Designing a binder for an ASCH domain, one mutation at a time

The target is an ASCH domain-containing protein from a Candidatus Hydrothermota bacterium, and the chain used here may be just one domain of it. ASCH domains are thought to bind RNA. The structures and outcomes below all come from a structure prediction model; nothing was measured in an assay.

The target's sequence is: MKFMILNFSPEFLQKILDGSKRITLRKGIRKIKAGPCILKADGVELRALIERADYLRFSELGKEHVKYEGLDSIEELRGLLKRFYPGIEGKSWITAIYFKLEKEVKDGNSETIQRRPR

The site centers on the target's first strand, M1 to N7, where greasy side chains such as F3 and I5 sit near I38. Positive charge surrounds them: K2, R26, R30, K40 and R47. E45 is a negative exception, and Y85 sits in a nearby loop.

The binder is a 73-residue miniprotein. In the starting model, its first helix lays L2, I5, F8, L9 and V13 over the greasy patch and its neighbors. Its first strand, residues 25 to 31, pairs with the target's first strand through the backbone, while the side chains of E25, D26, E28 and D30 meet the positive charges.

The starting design is: QLRAIQRFLYRVVRLAAPKDGRHWEDVEADFDRDGKLKAVTWYFEDGSITTRDAAELARIDKALADFNVRRAQ

The first step tried E25D in the binder's first strand. It is predicted to bind worse, so the starting design stayed the best. E25 had formed a salt bridge with the target's R30 and a hydrogen bond to Y85, besides pairing with N7 through its backbone. With D25 the model gave no reliable placement, so the new contacts can't be read. Aspartate has the same charge on a shorter side chain, which may not reach as well.

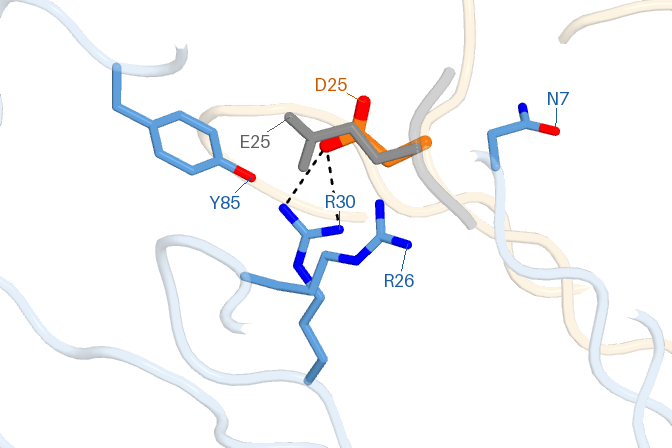
E25D on the binder, with the old side chain in gray, the new one in orange and the target's N7, R26, R30 and Y85 in blue. Throughout, dashed lines are the polar contacts of just the one model drawn; the description keeps to bonds found in a majority of the models.

Next came A29L, further along the same strand. This mutation is predicted to improve binding, and it was carried forward. Residue 29 kept its backbone pairing with the target's F3, but the whole pose shifted, and L2 and W24 each lost a contact. The contact list doesn't explain the gain; leucine's larger greasy surface may simply suit this nonpolar stretch.

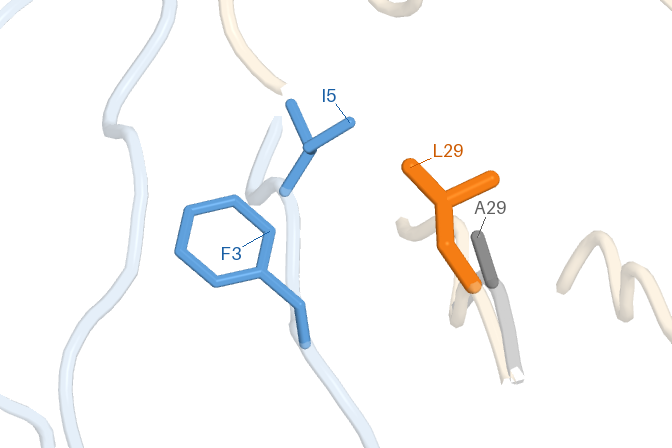
A29L on the binder, shown with the target's F3 and I5.

The third step paired I5V in the helix with D26N in the strand. The double mutant ranks lower than the best design so far and was dropped. The binder's I5 had only grazed the target's M1, and V5 touched nothing steadily. D26 had bridged both R26 and R30, whereas N26 kept only a hydrogen bond to R30. Losing a negative charge between two arginines is a likely cost, though the two mutations were not separated.

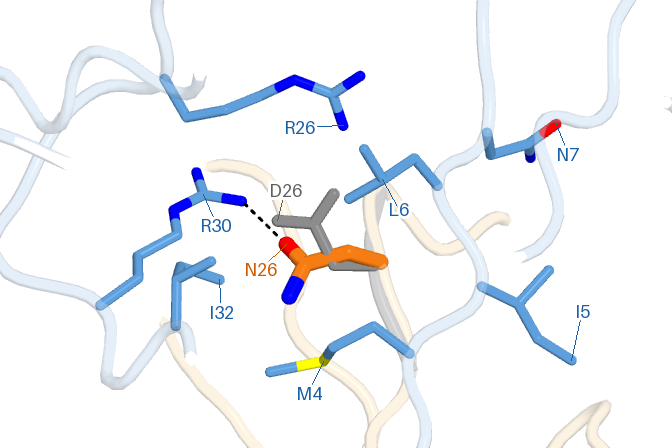
D26N on the binder, with target residues including L6, R26, R30 and I32.

Y10L/E45D/R52Y then changed the helix, a loop and the third strand together. The trio is predicted to bind far better, and all three were kept. Y10 had made a hydrogen bond to the target's E45; L10 gave that up and packed against I38 as well as E45. The binder's own residue 45 went from packing on Y85 to grazing it, and residue 52 touched nothing before or after. Greasy contact with I38 may have helped, but the step can't say which mutation mattered.

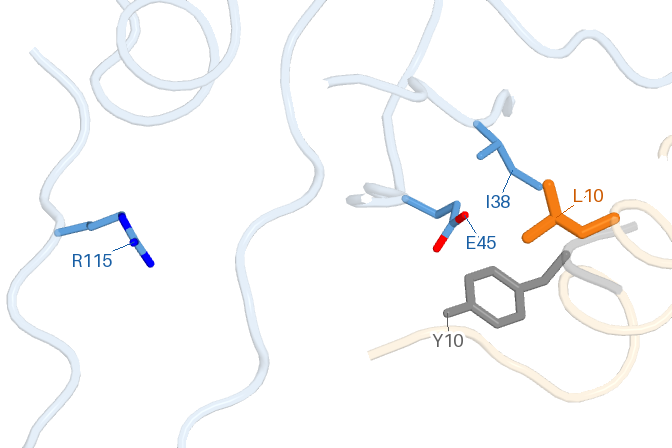
Y10L on the binder, with the target's I38, E45 and R115.

F8H/D61S followed, one in the helix and one in a loop. Together they are predicted to improve binding, and both were carried forward. Neither residue touched the target in the best design so far, and neither did afterward. What changed was L2, which gained contact with F3, P36 and C37. Why these distant swaps should do that is not clear from the contacts.

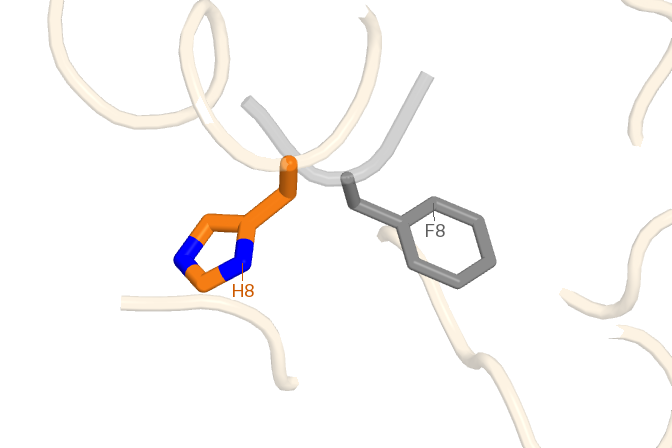
F8H on the binder, at a spot with no target residue close enough to be drawn.

The next step put V27Y/E28Q side by side in the first strand. Predicted binding became far worse, and neither was kept. Y27 still paired with the target's I5 and packed on it, as V27 had. Q28 kept touching K2 and M4 but lost its salt bridge with K2. Elsewhere, L2, Q6 and L9 each lost a contact, and R14 came close to K40, positive against positive. The bulk of tyrosine may have disturbed the fit, but this pair alone can't show it.

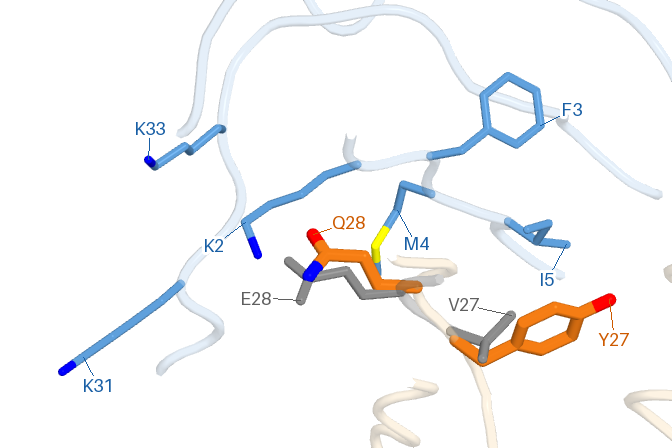
V27Y and E28Q on the binder, with target residues including K2, M4 and I5.

D26N returned, this time with L29F. The pair is predicted to bind worse, and the best design so far stood. N26 again lost the salt bridges with R26 and R30, keeping a hydrogen bond to R30. F29 gained packing on F3, yet L2 lost F3, C37 and I38. The missing charge is again a plausible cause, with the larger ring at 29 an unresolved second one.

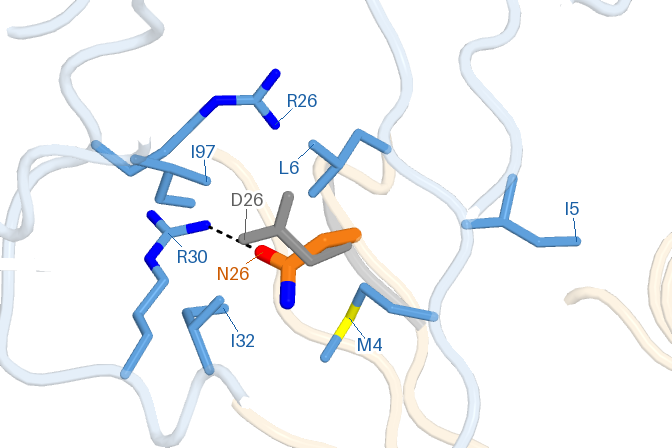
D26N on the binder, with target residues including M4, L6, R26 and R30.

V27Y also came back, now beside Y43W in the second strand. This combination ranks far lower and was set aside. Y27 once more held the same contacts with I5 as valine did. W43 packed on M4 and R30 but lost the hydrogen bond that Y43's side chain made to the backbone of K31. L2 let go of P36, C37 and I38. Tryptophan's lost hydrogen bond and tyrosine's bulk could both have contributed.

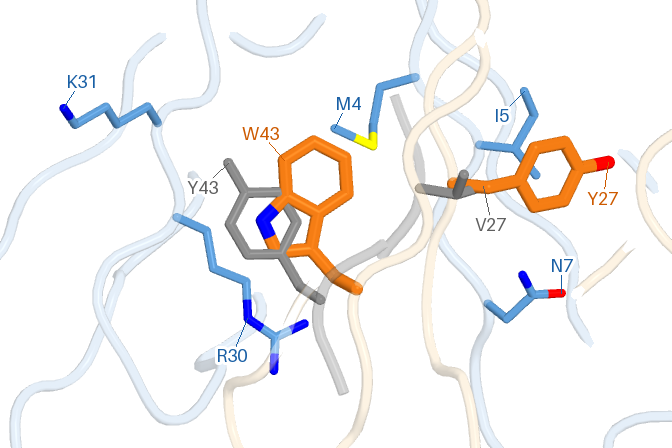
V27Y and Y43W on the binder, with target residues including I5, R30 and K31.

Q6F/L9V/E25K changed two helix positions and one in the strand. Binding is predicted to be far worse, so none was retained. K25 lost the salt bridge with R30 and the hydrogen bond to Y85, and sat near R26 with the same charge. F6 packed on I38, E45 and R47 but gave up Q6's hydrogen bonds to the last two. Positive charge facing arginines is the simplest suspect, though the helix mutations may share the cost.

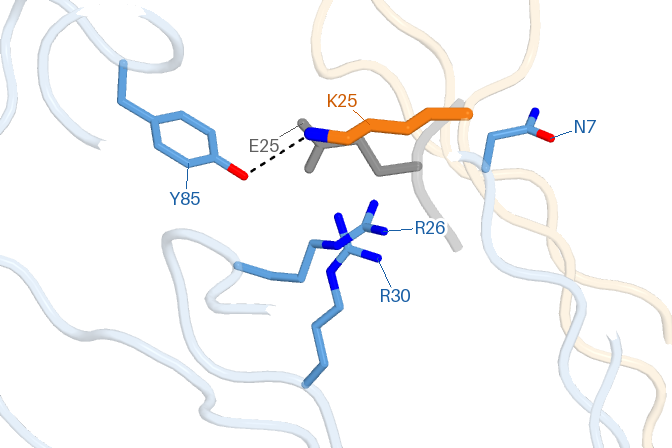
E25K on the binder, with the target's N7, R26, R30 and Y85.

Another trio, L9I/L10F/D26N, is also predicted to bind far worse, and the best design so far was unchanged. I9 kept F3 but lost I38. F10 touched more of the target than L10 had, reaching I5 and K40, while N26 lost both salt bridges. L2 dropped P36, C37 and I38. More contact from one large ring evidently didn't make up for the rest, and the lost charge may again have counted.

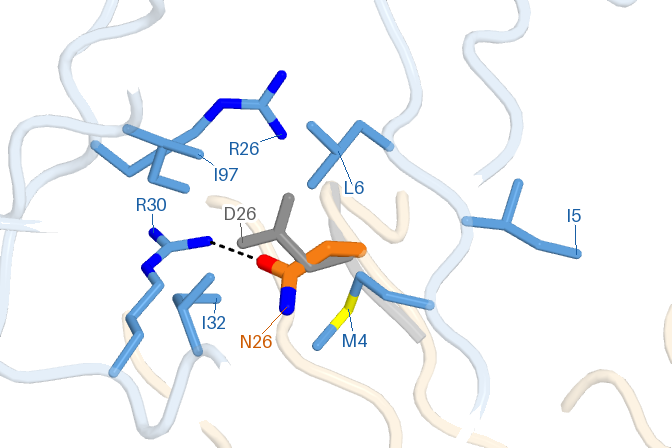
D26N on the binder, with target residues including L6, R26, R30 and I32.

L29I/F31L swapped one greasy side chain for another at two strand positions. Predicted binding was about the same, so the best design so far was kept. Both residues held their backbone pairing, with F3 and M1 respectively. I29 lost its packing on I5, and L31 kept F3 but lost its packing on M1. The replacements are still nonpolar, which may be why so little changed.

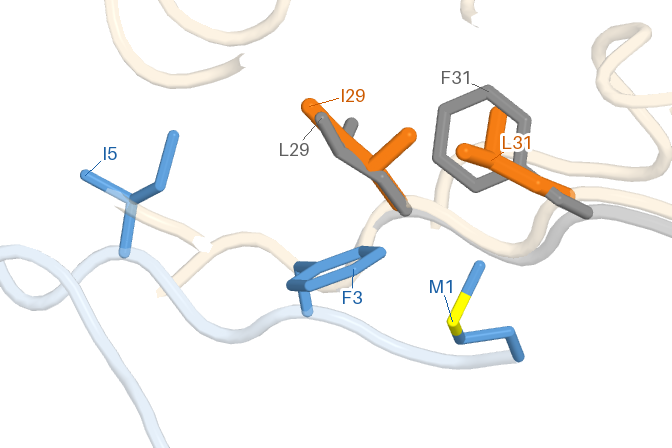
L29I and F31L on the binder, with the target's M1, F3 and I5.

R3D/D26W changed charge in both the helix and the strand. The pair is predicted to bind far worse and went no further. D3 merely grazed R47, where R3 had packed. W26 packed widely, on M4, L6, R26, R30 and I32, but could form no salt bridge. Wide contact seems a poor substitute for negative charge beside these arginines, though R3D may have contributed.

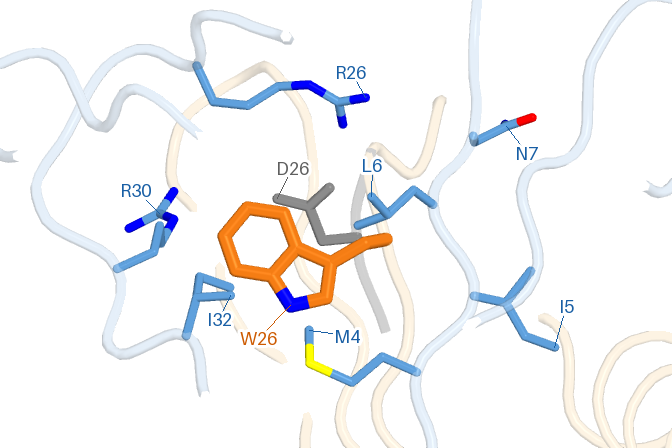
D26W on the binder, with target residues including L6, R26, R30 and I32.

With E25Y/F31M, binding is again predicted to be far worse, and neither mutation was adopted. Y25 kept only its backbone pairing with N7, losing the salt bridge with R30 and the contacts with Y85. M31 still paired with M1 but no longer packed on F3. The loss of E25's charge is a reasonable explanation, with some doubt left by the second mutation.

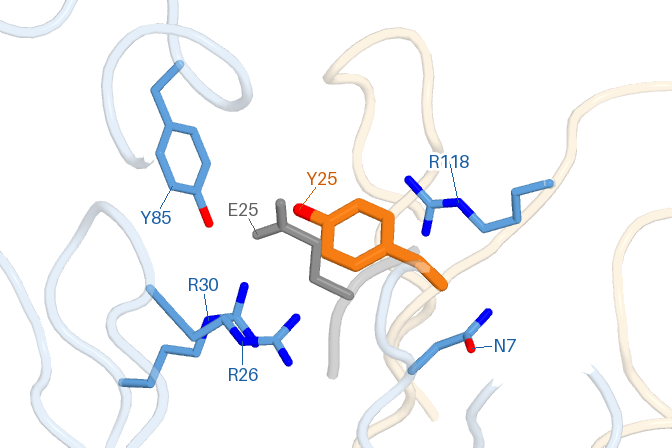
E25Y on the binder, with target residues including N7, R26, R30 and Y85.

L2D/L10E/E28A placed acids at two greasy helix positions and removed one from the strand. The result ranks lower, and the best design so far held. D2 gained a salt bridge with R47 but lost F3, P36, C37 and I38. E10 sat near the target's E45, negative against negative, and lost I38. A28 lost the salt bridge with K2. Giving up greasy contact for charge looks like a bad trade here, though three changes came at once.

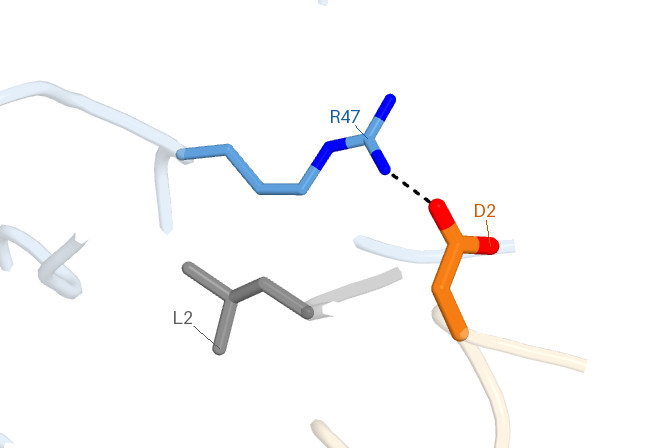
L2D on the binder, with the old binder laid onto the new pose and the target's R47 shown.

E28Q was then tried alone, and it is predicted to bind about as well as the best design so far, which was kept. Q28 lost the salt bridge and packing with K2 but still touched M4. That charge pair seems to matter little on its own. It also makes V27Y the likelier culprit in the earlier V27Y/E28Q step.

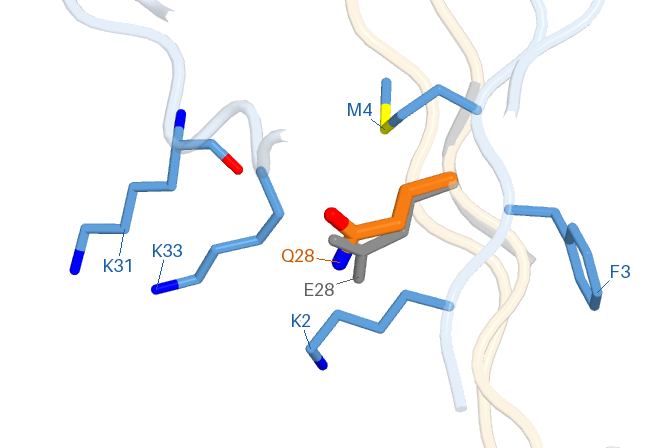
E28Q on the binder, with target residues including K2, F3 and M4.

Q6E, in the helix, likewise left predicted binding about level, and Q6 stayed. E6 swapped hydrogen bonds to E45 and R47 for a salt bridge with R47, while L2 lost F3, P36 and C37. The new charge attraction may have been offset by those losses.

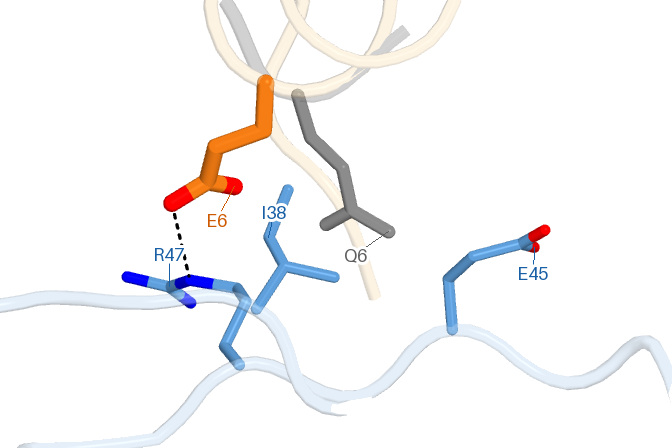
Q6E on the binder, with the target's I38, E45 and R47.

The best design overall is therefore the one reached at F8H/D61S, which also carries A29L and Y10L/E45D/R52Y. It is predicted to bind far better than the starting design.

The final design is: QLRAIQRHLLRVVRLAAPKDGRHWEDVELDFDRDGKLKAVTWYFDDGSITTYDAAELARISKALADFNVRRAQ

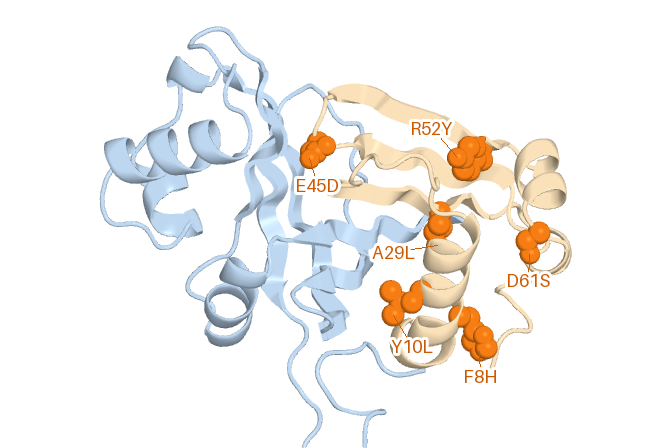
The whole final complex, with the target in pale blue, the binder in pale orange and the side chains that differ from the start as orange spheres.

What does this target want from a binder? The predictions favor a strand that pairs with M1 to N7 and carries acids toward the arginines. Glutamate at 25 is the best supported: shortening it alone ranked lower, and lysine or tyrosine there appeared only in far worse combinations. Aspartate at 26 is favored too, since every step that replaced it ranked lower, but it was never tested alone. At 28, the charge looks optional.

Between those acids, valine at 27 is the safer choice, as tyrosine came with a large predicted loss both times. At 29, leucine is favored over alanine, and isoleucine looks tolerable. Position 31 seems to accept leucine in place of phenylalanine.

On the helix, the predictions favor greasy side chains at 2, 9 and 10, facing F3 and I38, though the evidence there comes from combined mutations. Position 6 can be glutamine or glutamate near R47. The things to avoid are positive charge near R26 and R30, acids in the greasy patch or beside E45, and large aromatic side chains added for contact alone.